# Nanobody mutations against a probable molybdenum cofactor guanylyltransferase

The target was a probable molybdenum cofactor guanylyltransferase from the Terrabacteria group.

Target sequence: MTNLRIYESRDPEHLTGIVLAGGASRRIGRDKAFLELGGQPLIAHVIERMARVCAEVLVVASDVRPYANLGVPVVEDRFRGVGVLGGLHAGLEAATHELILAVGCDMPFLNPDLLLAFARWAEGFDVAVLRYRDGEQVEPLHAAYRRTCLPAIEAVIRAGKRRVISFFPRVRVRYVTSAEVAPFDPDLRSFCNVNTPEEWEAVQAEWGRSGTGQQSEAVVE

Starting nanobody, numbered sequentially along the chain: QVQLQESGGGLVQPGSSLRLSCAASGFTFSQYSMHWVRQAPGKGPEWVSIITGGGNVTNYATSVKGRFSISRDNPSKTLYLQMNSLRPEDSAVYYCARKVAYAYGYPGGIVGDYRGQGTQVTVSS

Structure prediction before any mutation:
């Protein structure tokens, strides 16, 4: 093996990427992270996109064994029965860097430029997160977090809360708008995920359109 | 520019131990997770192990878990792989890498930022 290189079209920022994994889809059966898109599992697509902008990428799961051979560190979620909030805590605790990008394992269309924008929007804040036009809904699994969130997350876990947004009143949150996202991703493609068979079919159709004639590359310099 | 240089390989008998080193320069070593990857003749690359920038989390391929130990010394910018209980199937050129990624359509599915020639490990009776 000689002359193989990873793709490095941009310098990684001082960022840790966290990919939240685990749990079977109730409509799809087992772990949706391993549904294959273009011959690779969904989680591998997510890791590849995150690795373009993060100096490290961690996978967080309640059972680490299925993820052992993905070529990334795998961190156990220690808060049983807490869900995404426990996974976010485990990832933030293990992270090397203060600023973290957290995403779901089922988001195969992440945009590297938009991910970097979330990191920049987090300047002066503990969280940068999309708030949808309804003013109520946010996407906490495509967001920037600082490790300074850890005490707030721990407090709401101990209080019996399970929703990620439960800790937001305890920290400084930058609510990103759809208008701010639009220059990067007008169709919100980055936020596509897979929770139902219909969404899985939509993702496959979108892959066929976007992946035609394009592939991830090994770069030799 | 990023530079990685592997050393410490050799010809040993089954059951032996070796310690590989990777000297890094040209980037802030402590900010990156680091990997070991190996390639046997006629085979695709095989990911072996990873360690986070701070050294607090490690992971191993199932083929080496319990026998190999990854470590790093951030002040000296050096990555290590302690290989114990070596087997003939561990024979390969070993490379360190700053990043390892899956490449769609590439057989084996793994690519890395390899800058050195690797270090040969040969385990034979």
């Amino acid at each position: 093996m000689t002359n193989l290189r990873i793709y490095e079209s941009r310098d990684p920022e001082h960022l840790t990427g966290i990919v939240l994994a685990g749990g079977a889809s109730r409509r799809i059966g087992r772990d949706k992270a391993f549904l294959e898109l273009g011959g690779q599992p969904l989680i591998a697509h997510v890791i590849e996109r995150m690795a373009r902008v993060c100096a490290e990428v961690l996978v967080v799961a309640s059972d680490v064994r299925p993820y052992a051979n993905l070529g990334v560190p795998v961190v156990e979620d220690r808060f049983r029965g807490v869900g995404v909030l426990g996974g976010l805590h485990a990832g933030l605790e293990a992270a090397t860097h203060e600023l973290i990008l957290a995403v779901g394992c089922d988001m195969p269309f992440l945009n590297p430029d938009l991910l970097l924008a979330f990191a920049r929007w987090a300047e002066g804040f503990d969280v940068a997160v999309l708030r949808y036009r309804d003013g109520e809904q946010v996407e906490p699994l495509h967001a920037a977090y600082r490790r300074t969130c850890l005490p707030a997350i721990e407090a709401v876990i101990r209080a019996g809360k399970r929703r990620v947004i439960s800790f937001f009143p305890r920290v400084r949150v930058r609510y990103v708008t759809s208008a701010e996202v639009a220059p990067f991703d007008p169709d919100l493609r980055s936020f596509c995920n897979v929770n139902t068979p219909e969404e899985w079919e939509a993702v496959q159709a979108e892959w066929g359109r976007s992946g035609t004639g394009q592939q991830s590359e090994a770069v030799v310099e | 520019q990023v530079q990685l240089q592997e050393s410490g390989g050799g010809l040993v008998q089954p059951g032996s131990s070796l310690r590989l080193s990777c000297a890094a320069s040209g980037f802030t070593f402590s900010q990156y997770s680091m990997h070991w990857v190996r390639q046997a003749p006629g085979k695709g690359p095989e990911w072996v192990s990873i360690i986070t920038g701070g050294g607090n989390v490690t992971n191993y391929a199932t083929s080496v878990k319990g026998r190999f130990s990854i470590s790093r010394d951030n002040p000296s910018k050096t990555l290590y792989l302690q290989m114990n209980s070596l087997r003939p199937e561990d024979s390969a050129v070993y490379y360190c890498a700053r990043k390892v990624a899956y490449a769609y359509g590439y057989p084996g599915g793994i690519v890395g930022d390899y800058r050195g020639q690797g270090t040969q490990v040969t385990v034979s009776s």

All structures and changes in binding described here were predicted, not measured.

## Design 1: R98->K

For the R98->K variant, binding was expected to be on par with that of the running best, the starting nanobody. In the binder's CDR3, R98 had formed a salt bridge with target E8. Lysine rested against target Y7 instead, while binder Y32 lost contact with target P12 and binder Y114 with target L4. That salt bridge was apparently dispensable when a positive side chain remained. R98 stayed.

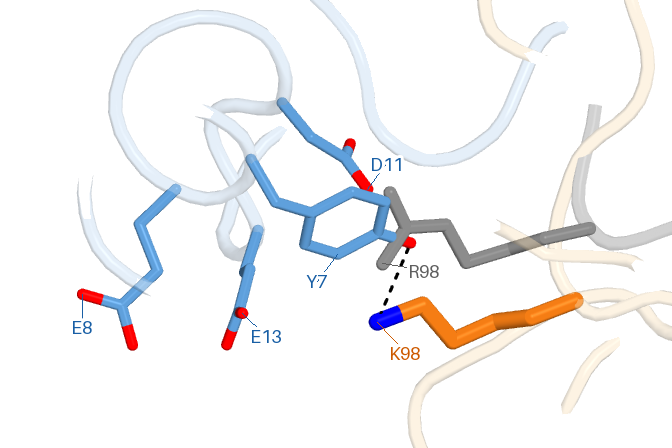
R98->K near target Y7, E8, D11 and E13, with the old side chain gray, the new one orange and target residues blue. Each close-up shows one of several predicted models, with close polar atoms joined by dashes; the description keeps to bonds found in a majority of the models.

## Design 2: N59->M

N59->M probably left the binder holding the target less tightly, according to the prediction. In CDR2, N59 had hydrogen-bonded to the backbone of target A68 and V72. Methionine has no amide to make those bonds, a plausible cause of the loss, although the variant could not be placed reliably on the target. N59 was kept.

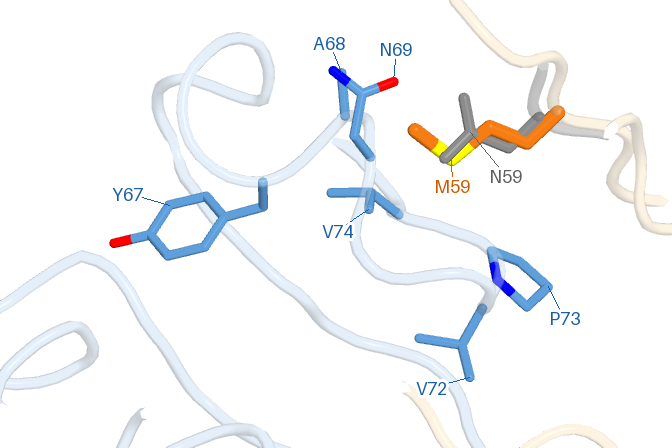
N59->M beside target A68, N69, V72 and P73.

## Design 3: Y114->R

Relative to the running best, Y114->R seemed to leave predicted complex formation unaffected. The CDR3 tyrosine had lain against target L4, whereas arginine found no lasting partner. Binder Y32 also lost target P12, and binder Y102 lost its contact with target A44 and its hydrogen bond to the target's L70 backbone. These contacts may have contributed little. The mutation was not carried forward.

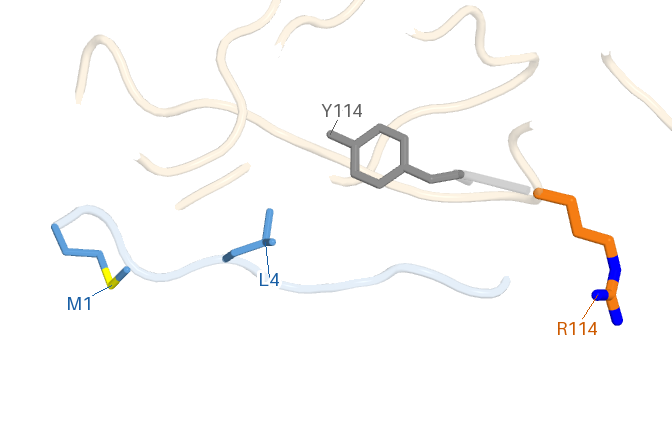
Y114->R near target M1 and L4.

## Design 4: R98->D

R98->D was flagged for a possible loss of predicted affinity. Where arginine had paired with target E8, aspartate would put one negative charge near another, and no dependable binding arrangement emerged. Since lysine had been tolerated, charge or side-chain length probably mattered more here than the particular salt bridge. R98 again stayed.

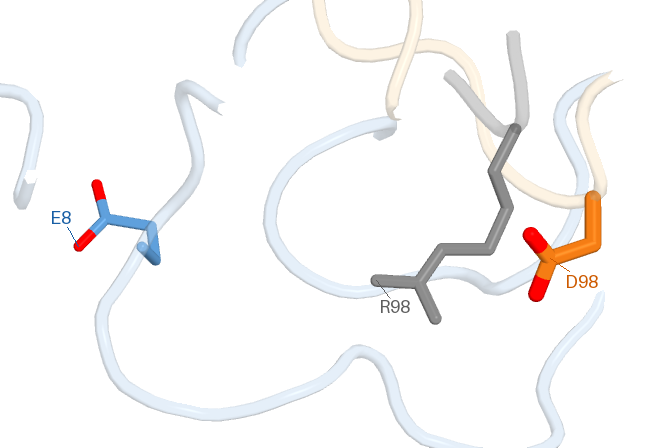
R98->D with target E8.

## Design 5: Q31->G

In the Q31->G variant, the binder's modelled hold on the target was stronger. In CDR1, Q31 had hydrogen-bonded to target H14 and leaned against both H14 and H97. Glycine kept only the position's backbone hydrogen bond to target H97, and binder Y32 lost contact with target P12.

The contacts alone did not explain the gain. Perhaps glycine relieved crowding or let the loop bend more easily. This variant became the running best.

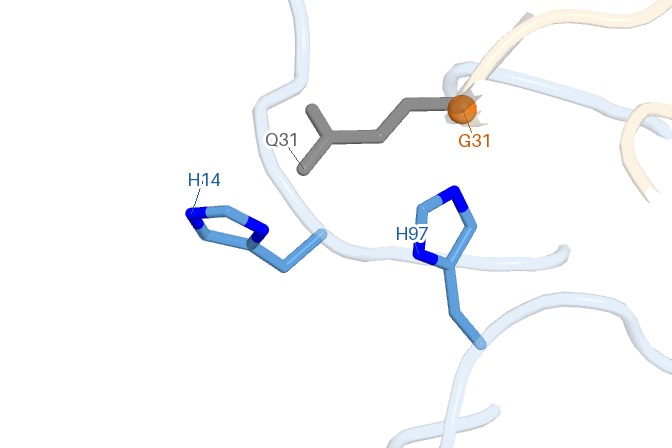
Q31->G beside target H14 and H97.

## Design 6: N59->E

After N59->E, the computed affinity for the target was far lower. Glutamate cannot donate hydrogen bonds as asparagine can, and its negative charge would suit the backbone carbonyls around target A68 and V72 poorly. The variant's placement was uncertain, but together with methionine it suggested that losing the amide was costly and adding an acid costlier still. N59 remained.

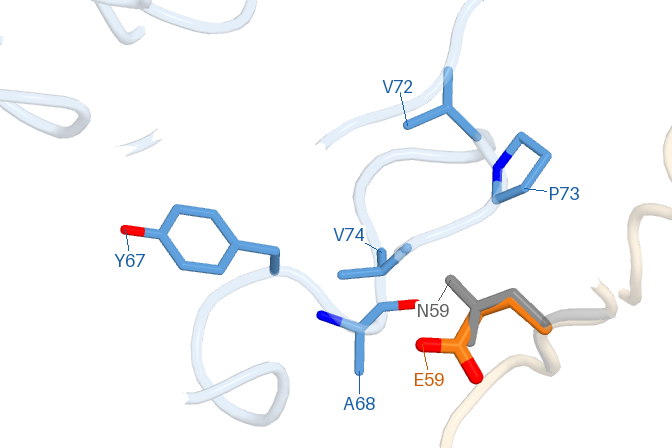
N59->E, laid onto the earlier design's pose, near target Y67, A68, V72, P73 and V74.

## Design 7: Y104->F

For the Y104->F variant, expected binding was about level with the running best's. This CDR3 tyrosine had only grazed target G38, Q40 and Q215. The binder shifted, and phenylalanine settled against target Q40, A44 and H45. The hydroxyl thus appeared unnecessary, yet closer packing brought no clear benefit. Y104 was retained.

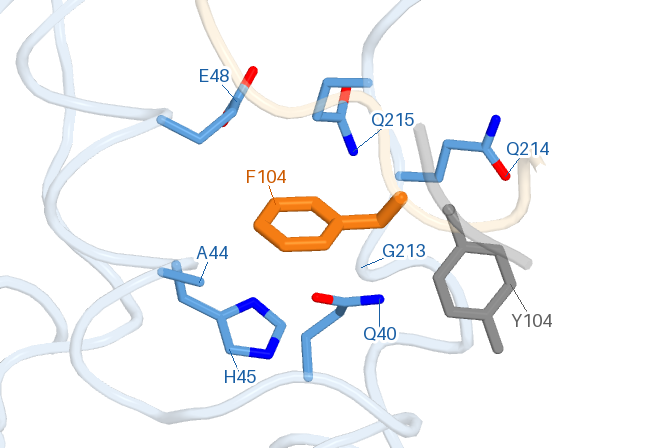
Y104->F with target Q40, A44, H45 and Q215.

## Design 8: K99->G

K99->G probably left the binder gripping the target far more tightly, as modelled. In the running best, K99 of CDR3 had made a salt bridge with target D11, while glycine merely brushed target Y7 and A55. The binder repositioned, however. Its S33 gained a backbone-to-backbone hydrogen bond with target A55, and its V100 packed against target A51 and V57, although its Y102 lost the bond to the target's L70 backbone.

A reasonable inference was that the long lysine had kept its neighbors from seating well, at a cost that outweighed its salt bridge. K99->G joined Q31->G in the running best.

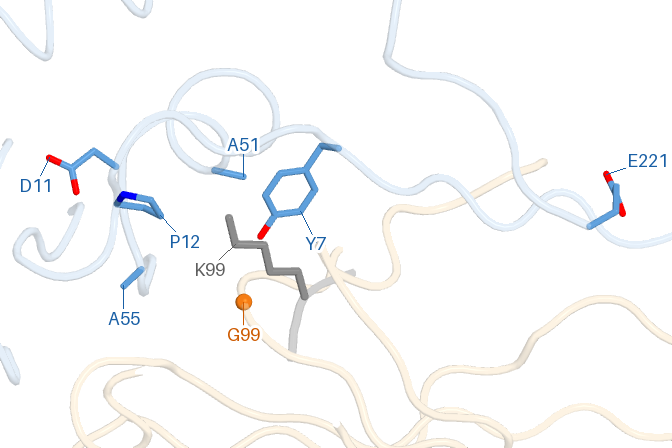
K99->G among target Y7, D11, A51 and A55.

## Design 9: D113->F

Relative to the running best, D113->F was predicted to disfavor complex formation. In CDR3, D113 had touched target Y7 and hydrogen-bonded to target S9; phenylalanine made no consistent contact. As the binder moved, its S33 lost the bond with target A55 and the packing against target E56, and its Y106 left target P41. The small polar residue may have helped hold the wider arrangement in place. D113 was kept.

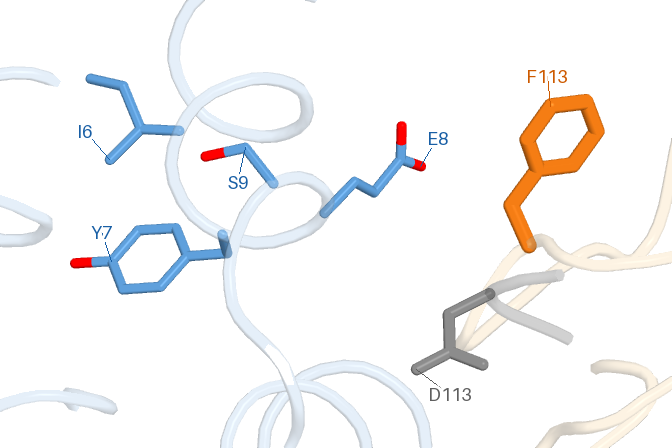
D113->F beside target I6, Y7, E8 and S9.

## Design 10: I50->F

The prediction flagged I50->F for a possible large loss of affinity. In CDR2, I50 had fitted against target V72 and P73. Phenylalanine kept P73 but exchanged V72 for target L58. Meanwhile binder T52 and V57 came away from target P73, and binder N59 lost its bond to the target's A68 backbone. Although still hydrophobic, the ring was probably too bulky for this closely fitted patch. I50 stayed.

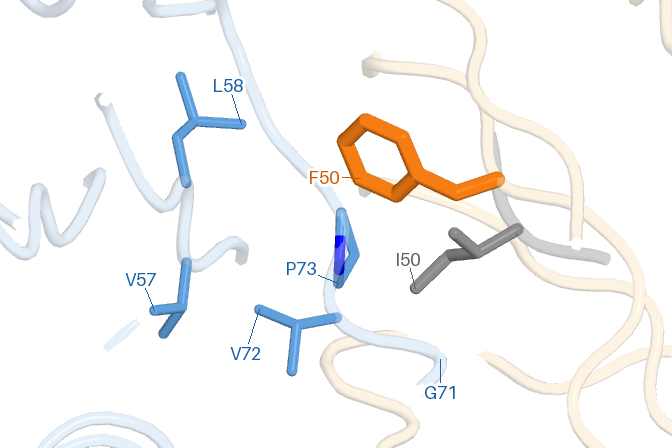
I50->F with target L58, V72 and P73.

## Design 11: Y104->W

In the Y104->W variant, the binder's computed hold on the target was essentially unchanged. In the current running best, Y104 had only skimmed target N69 and L70, whereas tryptophan lay against target F34, P41 and L70. As with phenylalanine, fuller contact gave no clear advantage, suggesting a position indifferent to which aromatic ring it carried. The running best did not change.

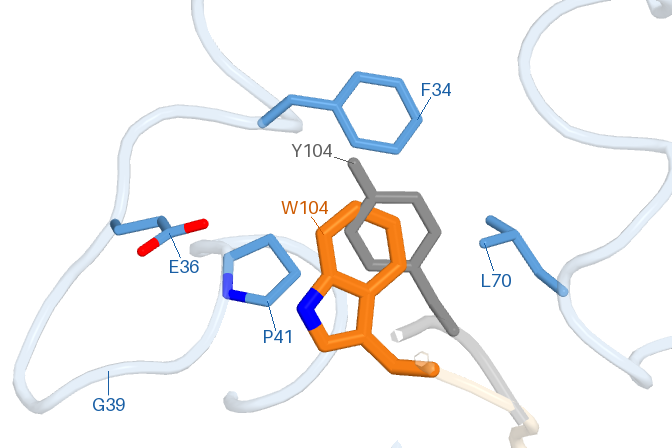
Y104->W near target F34, P41 and L70.

## Design 12: S33->R

After S33->R, the predicted affinity was much lower. In CDR1, S33 had sat against target E56, its backbone bonded to that of target A55. Arginine could in principle pair with a glutamate, but the variant yielded no trustworthy model of the complex. With the backbones so close, there was probably no room for it. S33 was retained.

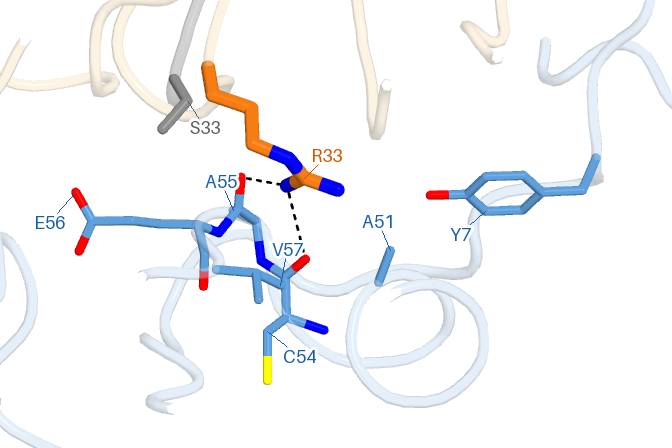
S33->R near target C54, A55, E56 and V57.

## Design 13: G54->K

For the G54->K variant, binding was expected to be stronger than the running best's. In CDR2, G54 had offered only a backbone hydrogen bond to target T96. Lysine preserved it, packed along target A95 and T96, and hydrogen-bonded to the backbone of target E93 and A95.

Carbonyls near the end of a helix make good partners for a lysine's amino group, and the added contacts seemed to outweigh any repulsion from nearby target R147. G54->K was carried forward with the earlier glycine mutations.

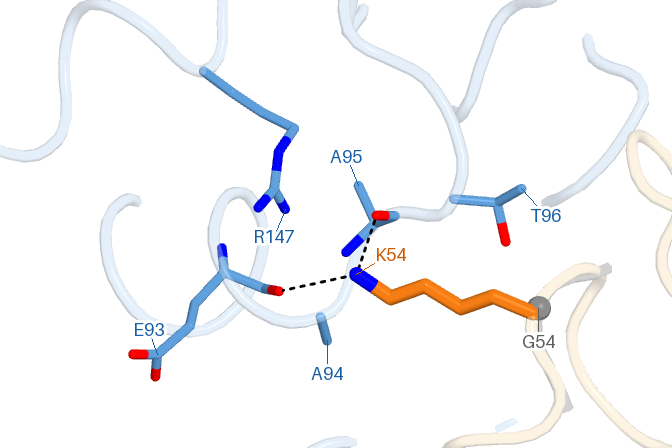
G54->K with target E93, A94, A95, T96 and R147.

## Design 14: G31->I

G31->I probably left the binder attached less tightly, by the prediction. Isoleucine kept glycine's backbone hydrogen bond to target H97 and restored packing against target H14 and H97. Elsewhere, binder S33 lost contact with target E56, and binder D113 with target S9. Glutamine and isoleucine both touched the histidines and both fared worse than glycine, suggesting that bulk here cost more than it earned. G31 stayed.

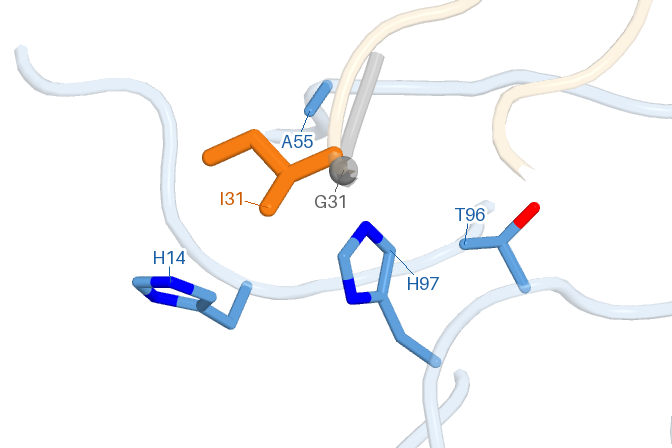
G31->I beside target H14, A55, T96 and H97.

## Q31->G/G54->K/K99->G

The best design overall was Q31->G/G54->K/K99->G. It was predicted to bind far better than the starting nanobody, and its interface was modelled with confidence.

Final sequence: QVQLQESGGGLVQPGSSLRLSCAASGFTFSGYSMHWVRQAPGKGPEWVSIITGKGNVTNYATSVKGRFSISRDNPSKTLYLQMNSLRPEDSAVYYCARGVAYAYGYPGGIVGDYRGQGTQVTVSS

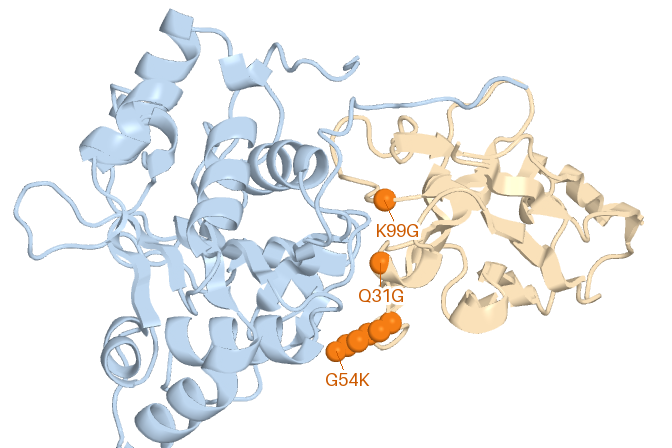
The whole final complex, with the target pale blue, the binder pale orange and the side chains that differ from the start as orange spheres.

## What this target wanted from a binder

The predictions favored a closely fitted CDR2. Binder I50, T52 and V57 gathered around target P73, with isoleucine preferred to an aromatic ring at 50. Nearby target backbone called for hydrogen-bond donors: the neutral amide of binder N59 for A68 and V72, and the long side chain of binder K54 for E93 and A95.

Small residues were favored at binder positions 31, 33 and 99. Glycine, serine and glycine there went with backbone bonds to target H97 and A55, and with hydrophobic packing of binder V100 against target A51 and V57. Toward the target's N-terminus, the predictions accepted arginine or lysine at binder 98 and preferred polar aspartate at 113. The exchanges tried at binder 104 and 114 made little difference.

The changes to avoid in the binder were added bulk at 31, 33 or 50, lysine at 99, acids at 59 or 98, methionine at 59, and phenylalanine at 113. Extra contacts at a mutated position did not reliably improve predicted binding, especially when other residues lost theirs.